How does an antibody grip a surface where lysines, small polar side chains, exposed backbone and nonpolar groups lie side by side? Each polar group it covers gives up water and needs a partner in return. This is the problem posed by a site made mostly of helix and loop on a PAS fold-4 domain-containing protein from Geovibrionaceae.

Target sequence: MENKNTKTEEQVLEAFHMMWDEYPSPVMLLSRRHDIITVNKAANTMGIPKGIKCHELTPGVSHAKYCRAAEALKTKTATRAVCKLETTEQVIDSYWIPVHEGGGYLLHFGNDITEYADDSLFA

Starting antibody Fv: VH: QVQLVQSGAEVKKPGASVKVSCKVSGYNFTKTAIHWVRQAPGKGLEWMGGFFPFFGVRIYAQKFQGRVTMTEDTSTDTAYMELSSLRSEDTAVYYCATPGPNTKNAWIMDPWGRGTLVTVSS VL: QSALTQPPSASGSPGQSVTISCTGTSSGVGGFDGMSWYQQHPGKAPKLMIYEVSKRPSGVPDRFSGSKSGNTASLTVSGLQAEDEADYYCSSYDDNVNELVFGTGTKVTVL

Structure prediction before any mutation:
């Protein structure tokens, strides 16, 4: 018998789009294996594709250094990292949030805080 | 004042490859997407793929997967599109285009390059 | 997988209005909400006329307008002028296949 407290993928997808499609910054729904399952409207507009691994978006050092997805899954609590994107020099305040009763799905997003950031964030 | 300057017309034989260049000026090359679109004579527009530098992602249209490679040289602000295993059906004008600096929308194209005619004939 | 279907031609007399349809599937978040329209004169590169369904880039006259209803986006050219004779393409990103799609194109003739 399935665990009645765990939400189905369909329920998680419906809730994701209901809550996040109009959020003005990119938001992604990740699987436990870090696949980009779906994205909100802003992420779609910025060219974030579905069906690939999240680490393929920024191949190289910056993803490995700042990613907190595995920790969020293991602890079942939200994680956060502030990172500086090498290509654009933007400072992104990033979150990974386990979906409540969501079977290992993660909500992942970041907010651009470049205009408020200073070098002490990276000292 | 973003400008896209493309390389000149090329004539190729079937089975060869072509590499079209697109030099970007007036904007930081690494902060905007570059799209490649082709148009066969008398036909419509066909998106081939793009490079999305914010996330470092290349997306190729399925039709060209395995034959197209999109690269960049940031020291010269130049994007490249290489199409291999050319056939007569690949005769087309090849455009580069970009959203430019004034939008977050990666899927619009303003401005466009003037186009590069590639003719594939035996 | 997605197709954006346009009528192959449309015509109008100077001063009239012409409306071009673009019909697609309801695929992806960026479907018709991200619809763009391009004008192309012979031998020239396309020019962006409308983006995000109804927004005009700077320099595009307000007689060009965009809208959508259901699975159909529309471009309306009011006060038709001779220079509006061109090919028009709709475009949208289809996130089910991760591809930008152009419509089939519409040749507008000014009579």
């Amino acid at each position: 018998m399935e665990n009645k407290n765990t939400k189905t993928e369909e329920q998680v997808l419906e809730a994701f789009h209901m809550m996040w499609d109009e959020y003005p910054s990119p938001v992604m729904l990740l699987s436990r294996r870090h696949d980009i399952i779906t994205v909100n409207k802003a992420a779609n507009t910025m060219g974030i594709p579905k069906g690939i691994k999240c680490h393929e978006l920024t191949p190289g050092v910056s993803h490995a250094k700042y990613c907190r997805a595995a920790e969020a899954l293991k602890t079942k609590t939200a994680t956060r990292a502030v990172c500086k994107l090498e290509t654009t020099e933007q400072v992104i305040d990033s979150y990974w949030i386990p979906v409540h009763e969501g079977g290992g799905y993660l909500l992942h997003f970041g907010n651009d805080i470049t205009e408020y950031a200073d070098d002490s964030l990276f000292a | 004042q973003v400008q896209l300057v493309q390389s000149g017309a090329e004539v190729k034989k079937p089975g060869a490859s072509v590499k079209v260049s697109c030099k970007v000026s007036g904007y930081n090359f690494t902060k905007t997407a570059i799209h490649w679109v082709r148009q066969a004579p008398g036909k419509g527009l066909e998106w081939m793929g793009g490079f999305f530098p914010f996330f470092g992602v290349r997306i190729y249209a399925q039709k060209f997967q395995g034959r197209v490679t999109m690269t960049e040289d940031t020291s010269t602000d130049t994007a490249y599109m290489e199409l291999s295993s050319l056939r007569s059906e690949d005769t087309a004008v090849y455009y580069c285009a970009t959203p430019g600096p004034n939008t977050k929308n990666a899927w619009i194209m303003d401005p466009w390059g003037r186009g590069t005619l590639v003719t594939v004939s035996s | 997988q997605s197709a954006l279907t346009q009528p192959p031609s449309a015509s109008g007399s100077p001063g009239q209005s012409v409306t071009i349809s673009c019909t697609g599937t309801s695929s992806g978040v960026g479907g018709f909400d991200g619809m763009s329209w391009y004008q192309q004169h012979p031998g020239k590169a396309p020019k962006l006329m409308i983006y995000e369904v109804s927004k005009r880039p700077s320099g595009v006259p307000d007689r060009f307008s965009g809208s959508k209803s259901g699975n159909t986006a529309s471009l309306t050219v009011s006060g038709l002028q001779a220079e509006d004779e061109a090919d028009y393409y709709c475009s949208s990103y289809d996130d089910n296949v991760n591809e930008l799609v152009f419509g089939t194109g519409t040749k507008v003739t000014v009579l």

The prefixes H: and L: mark the binder's heavy and light chains, numbered sequentially along each; unprefixed residues belong to the target. All structures and binding effects here are computed, not measured. Each step modifies the reference, the best design so far.

## Step 1: Two polar residues in CDR-L3

The substitutions are L:Asp95 to Asn and L:Asn98 to Met. The aspartate makes a salt bridge with Lys50 and a hydrogen bond to Asn44; the asparagine touches Pro49 and hydrogen-bonds to the Lys50 backbone. Carrying both changes, the binder is predicted to attach less firmly, so the start remains the reference. L:Met98 lies against Pro49 and Lys50, but those polar links disappear, which probably accounts for the loss.

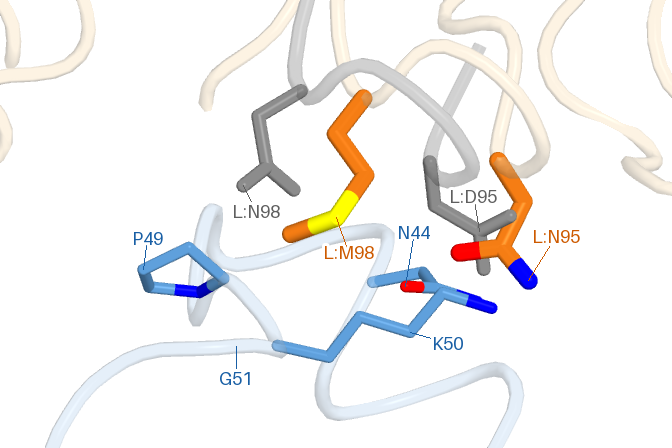
L:Asp95 to Asn and L:Asn98 to Met, old side chains gray and new orange, with target Asn44, Pro49 and Lys50 in blue. Only one of the repeated predictions is pictured each time, with dashes for its possible hydrogen bonds; the discussion ignores those that don't recur across predictions.

## Step 2: An acid at L:98

L:Asn98 to Glu changes the Lys50 backbone's partner alone. It probably impairs predicted binding and is dropped. Glutamate touches Lys50 without a salt bridge, and L:Asp95 loses its bond to Asn44. Neither glutamate nor methionine can donate a side-chain hydrogen bond, which suggests why asparagine suits this position.

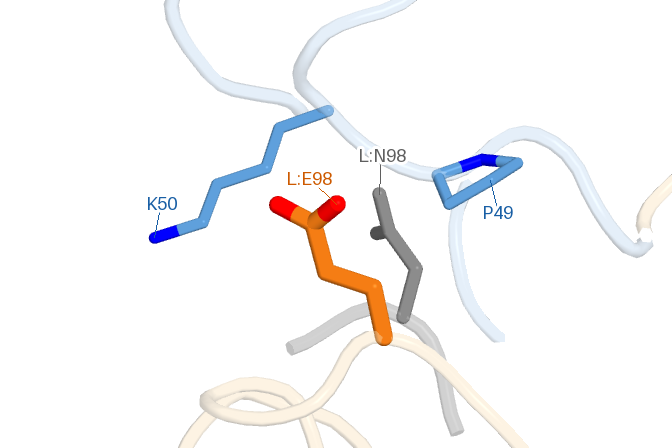
L:Asn98 to Glu beside Pro49 and Lys50.

## Step 3: CDR-H2 and CDR-L1

H:Phe54 to Tyr accompanies L:Val29 to Pro. The phenylalanine contacts Met46, Leu85 and Gln90; the valine contacts His17, Asn40, Lys41 and Asn44. If both are applied, binding is expected to stay about level, and the reference stands. Tyrosine instead meets Pro26 and hydrogen-bonds to the Gly110 backbone, while proline keeps only His17. Gains and losses may cancel.

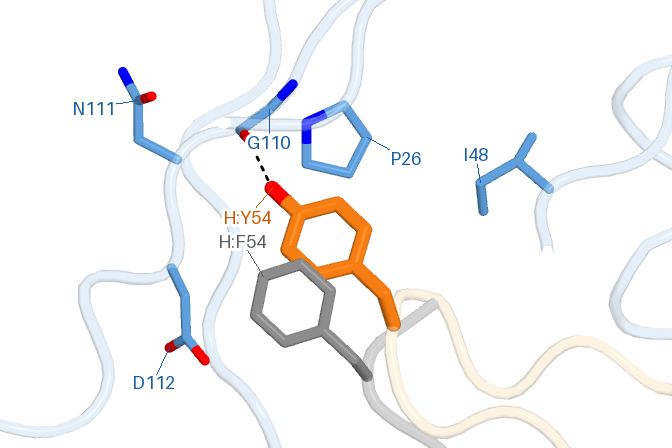
H:Phe54 to Tyr near Pro26 and Gly110, with the old binder overlaid on the new pose.

## Step 4: Larger residues in CDR-L1

L:Gly30 to Gln replaces a residue grazing Asn44, and L:Asp33 to Tyr replaces the salt-bridge partner of Lys41. In the prediction, the pair seems to hurt binding badly and is discarded. No reliable pose emerges, so lost charge pairing and crowding are only possible explanations.

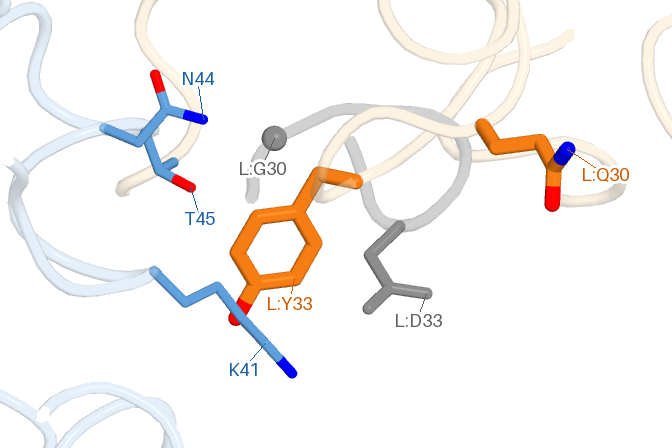
L:Gly30 to Gln and L:Asp33 to Tyr with Lys41, Asn44 and Thr45.

## Step 5: Rings beside threonines

H:Lys31 to Tyr alters a CDR-H1 residue that brushes Thr88, and H:Asn105 to His a CDR-H3 residue resting on Thr45. Relative to the reference, this is a poorer predicted binder, and it is set aside. Tyrosine settles against Thr88 and histidine retains Thr45, so the contacts do not explain the decline.

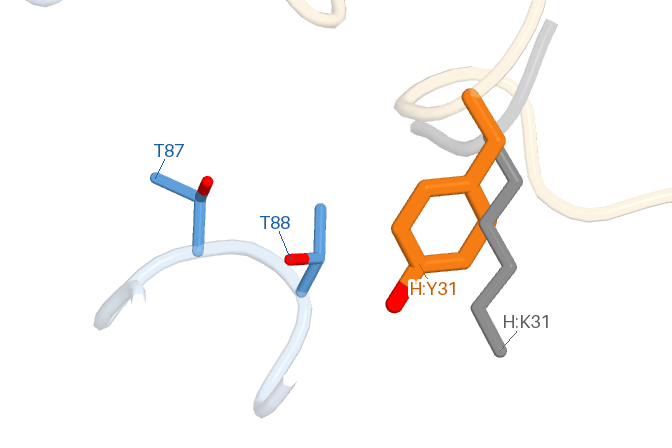
H:Lys31 to Tyr beside Thr87 and Thr88.

## Step 6: An acid at L:96

L:Asn96 to Asp changes a CDR-L3 amide that only skims Lys50. With it, the binder is predicted to attach more firmly, and this design becomes the reference. The aspartate joins L:Asp95 in salt-bridging Lys50, while L:Phe32 gains contact with Asp21, Asn40 and Lys41. The likely advantage is complementary charge added without extra bulk or the sacrifice of a hydrogen bond to the target.

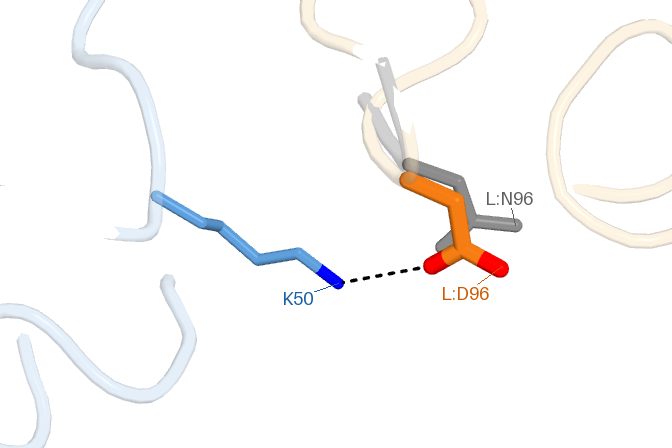
L:Asn96 to Asp beside Lys50.

## Step 7: Glycine in CDR-H3

H:Lys104 to Gly removes a side chain in marginal contact with Thr45 and Met46. This probably impairs binding severely, according to the prediction, and is not kept. The complex cannot be placed with confidence. Glycine may loosen the loop, suggesting that a residue can matter while scarcely touching the target.

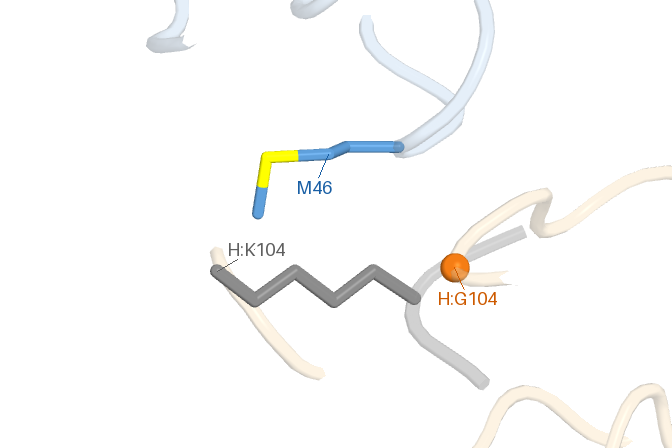
H:Lys104 to Gly near Met46.

## Step 8: A longer side chain at H:57

H:Val57 to Leu extends a CDR-H2 residue lying against Pro49. If it is applied, modelled binding stays roughly flat, so valine remains. Leucine touches the same proline, and its extra carbon apparently finds nothing more to cover.

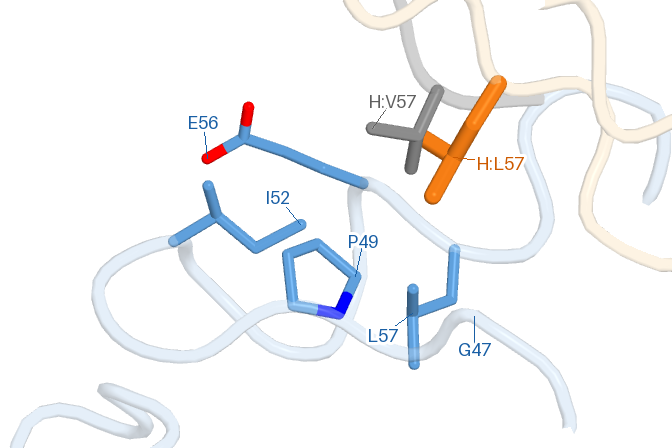
H:Val57 to Leu near target Pro49 and Leu57.

## Step 9: Charges in CDR-H2

H:Phe52 to Arg and H:Gly56 to Glu replace residues that just reach Gly47 and Pro59, respectively. The pair seems neutral for predicted binding and is not retained. Glutamate now rests on Pro59, while arginine only brushes Met46 and Gly47. Neither forms a salt bridge with the target, perhaps explaining the indifference.

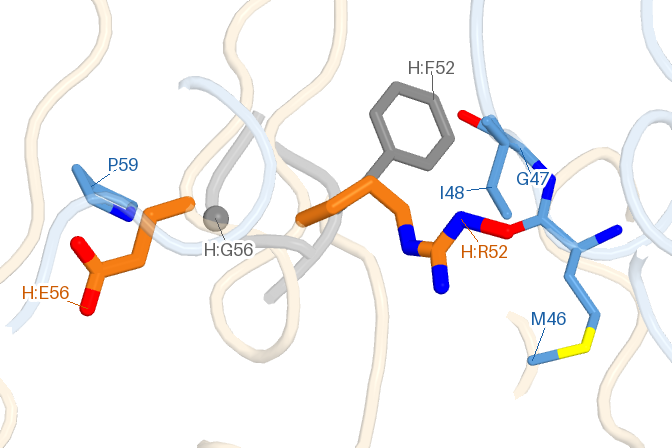
H:Phe52 to Arg and H:Gly56 to Glu with Met46, Gly47 and Pro59.

## Step 10: Neighbours in CDR-H3

H:Asn105 to Ile comes with H:Ala106 to Pro. The asparagine contacts Thr45; the alanine touches Met46 and shares a backbone hydrogen bond with Thr45. Against the reference, the result is a far poorer predicted binder and is rejected. There is no dependable pose. Proline lacks a backbone NH and restricts loop shape, so it could disrupt that bond, although isoleucine may also contribute.

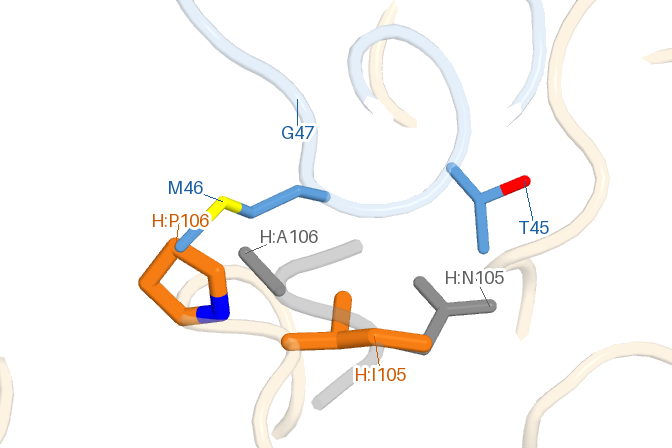
H:Asn105 to Ile and H:Ala106 to Pro with Thr45 and Met46.

## Step 11: Two phenylalanines in CDR-H2

H:Phe52 to Ile is paired with H:Phe54 to Tyr. In the current reference, the first ring grazes Gly47 and the second contacts Met46. Carrying both, the binder is expected to hold more firmly, and it becomes the reference. Tyrosine touches Gln90 as well as Met46, while isoleucine remains peripheral. Improved packing is plausible, but neither substitution is isolated, and the same tyrosine brought no net gain in step 3.

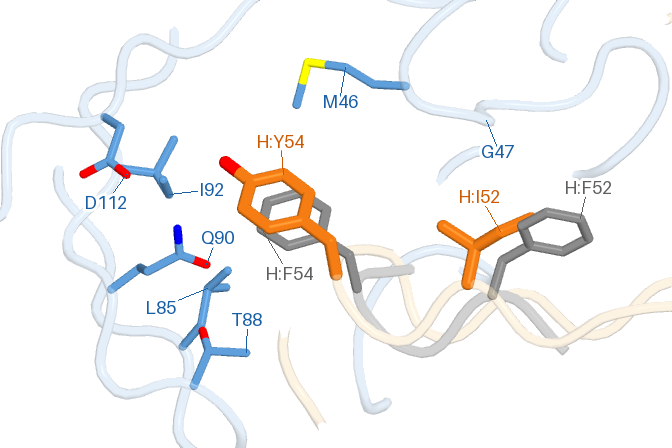
H:Phe52 to Ile and H:Phe54 to Tyr with Met46, Gly47 and Gln90.

## Step 12: Positions H:55 and H:58

H:Phe55 to Leu replaces a ring lying on Met46 and Ile48, while H:Arg58 to Lys changes a residue without lasting target contact. Together they probably make little difference to modelled binding, and the reference holds. Leucine adds Gly47 and a backbone hydrogen bond with Thr58, and H:Tyr54 bonds to the Met46 backbone. Losing the contacts of H:Tyr54 with Gln90 and H:Lys104 with Met46 may offset this.

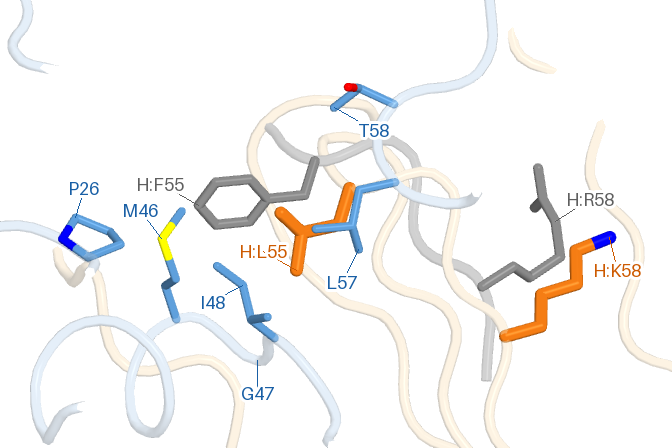
H:Phe55 to Leu and H:Arg58 to Lys with Met46, Ile48 and Thr58.

## Step 13: The CDR-H3 tryptophan

H:Trp107 to Leu replaces an indole that covers Thr45 and Gly47 and hydrogen-bonds to the Asn44 backbone. If this is applied, predicted binding goes down, so tryptophan stays. Leucine retains only Thr45, and other heavy-chain contacts fall away. The position seems to need the indole's combination of breadth and an NH donor.

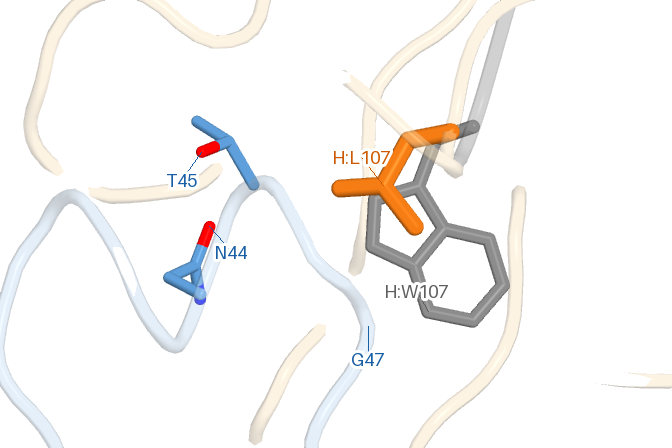
H:Trp107 to Leu beside Asn44, Thr45 and Gly47.

## Step 14: Positions H:55 and L:57

H:Phe55 to Leu again replaces the ring on Met46 and Ile48, now with L:Pro57 to Ala, at a CDR-L2 position lacking steady target contact. The combination appears neutral for computed binding and is left behind. Leucine touches Gly47 and Ile48 and makes the Thr58 backbone bond, with much the same apparent trade-off as in step 12.

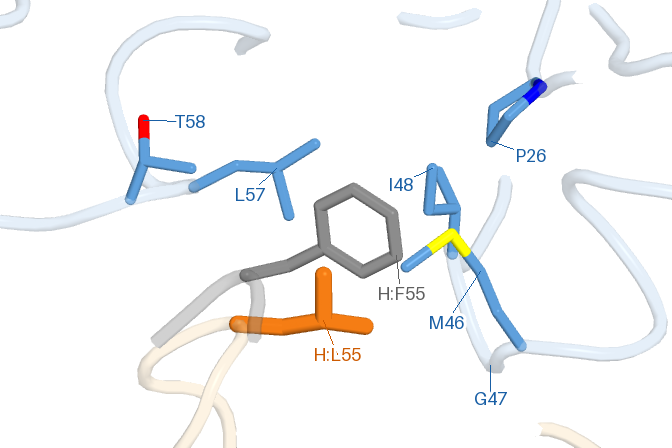
H:Phe55 to Leu with Gly47, Ile48 and Thr58.

## Step 15: Small hydroxyl side chains

H:Ile52 to Ser alters a residue skimming Met46 and Gly47, and H:Trp107 to Thr replaces the partner of Asn44, Thr45 and Gly47. Relative to the reference, this makes a much poorer predicted binder, and neither is kept. The pose shifts, serine has no stable contact, and threonine hardly reaches the target. This fits the need for tryptophan inferred in step 13, though serine may share responsibility.

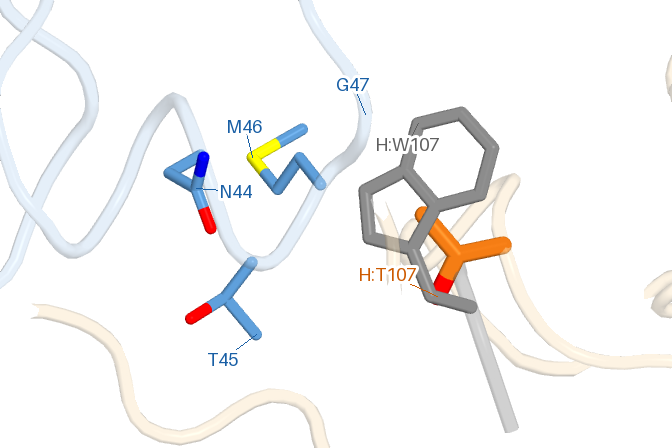
H:Trp107 to Thr with Asn44, Thr45, Met46 and Gly47.

## Step 16: Around Met46

H:Phe55 to Glu changes the ring on Met46 and Ile48, and H:Ala106 to Leu enlarges the residue touching Met46 and bonded to Thr45. With both, the binder is predicted to attach far less firmly, and the reference is unchanged. No trustworthy pose is available. Charge against nonpolar side chains, crowding at the backbone bond, or both could be responsible.

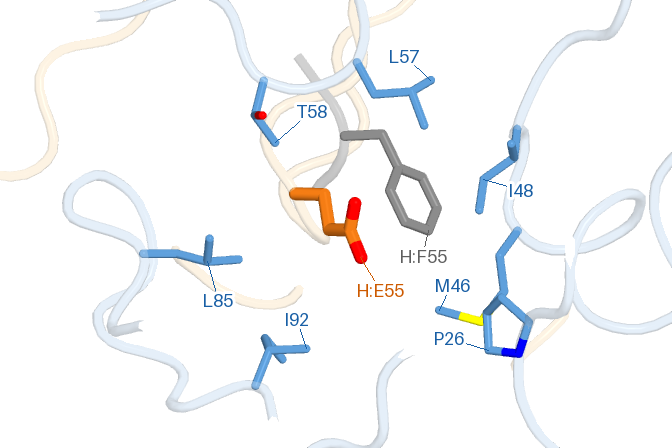
H:Phe55 to Glu near Met46, Ile48 and Leu57.

## Step 17: Positions H:53 and H:55

H:Pro53 to Phe changes a residue now without steady target contact, while H:Phe55 to Leu replaces the ring on Met46 and Ile48. The pair probably improves predicted binding, and the design becomes the reference. Leucine contacts Met46, Gly47 and Ile48 and makes the Thr58 backbone bond, as in step 12; H:Phe53 finds no lasting partner. Contacts therefore do not explain the gain. Since leucine's other pairings were neutral, replacing proline may help indirectly, through loop shape.

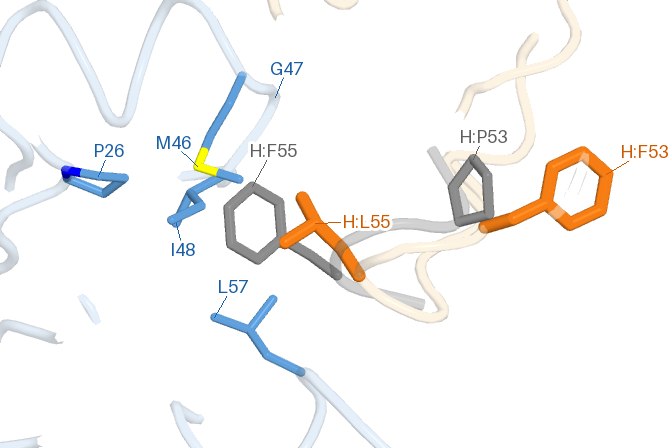
H:Pro53 to Phe and H:Phe55 to Leu with Met46, Gly47 and Ile48.

## What the target asks of a binder

The best design comes from step 17 and is predicted to bind far better than the start. It carries H:Phe52 to Ile, H:Pro53 to Phe, H:Phe54 to Tyr, H:Phe55 to Leu and L:Asn96 to Asp.

Final sequence: VH: QVQLVQSGAEVKKPGASVKVSCKVSGYNFTKTAIHWVRQAPGKGLEWMGGFIFYLGVRIYAQKFQGRVTMTEDTSTDTAYMELSSLRSEDTAVYYCATPGPNTKNAWIMDPWGRGTLVTVSS VL: QSALTQPPSASGSPGQSVTISCTGTSSGVGGFDGMSWYQQHPGKAPKLMIYEVSKRPSGVPDRFSGSKSGNTASLTVSGLQAEDEADYYCSSYDDDVNELVFGTGTKVTVL

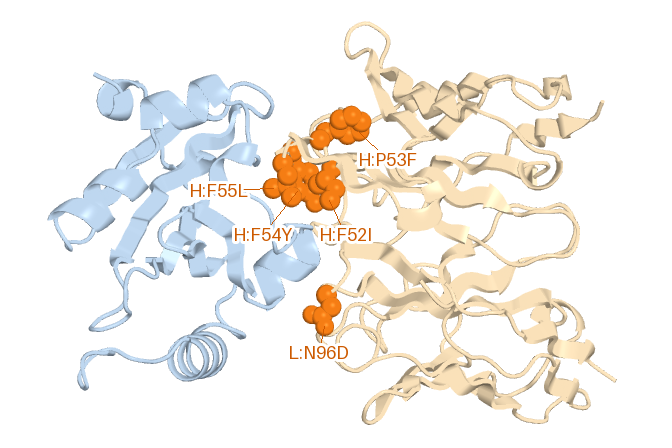
The final complex, target pale blue and binder pale orange, with side chains that differ from the start as orange spheres.

The predictions favor a heavy chain that covers Asn44 through Ile48 while pairing with exposed backbone. That means tryptophan at H:107, probably a small residue with a backbone NH at H:106, and uncharged packing side chains at H:54 and H:55, here tyrosine and leucine alongside H:Ile52 and H:Phe53.

On the light chain, they favor aspartates facing the lysines: L:33 for Lys41, and L:95 and L:96 for Lys50. L:Asn98 supplies an amide for the Lys50 backbone, while the rings of L:Phe32 and L:Tyr93 rest against Asn44.

They disfavor glycine at H:104, a smaller replacement for H:Trp107 and an acid at L:98. Paired substitutions also caution, less conclusively, against charge at H:55, proline or bulk at H:106, and removing the acids at L:33 or L:95.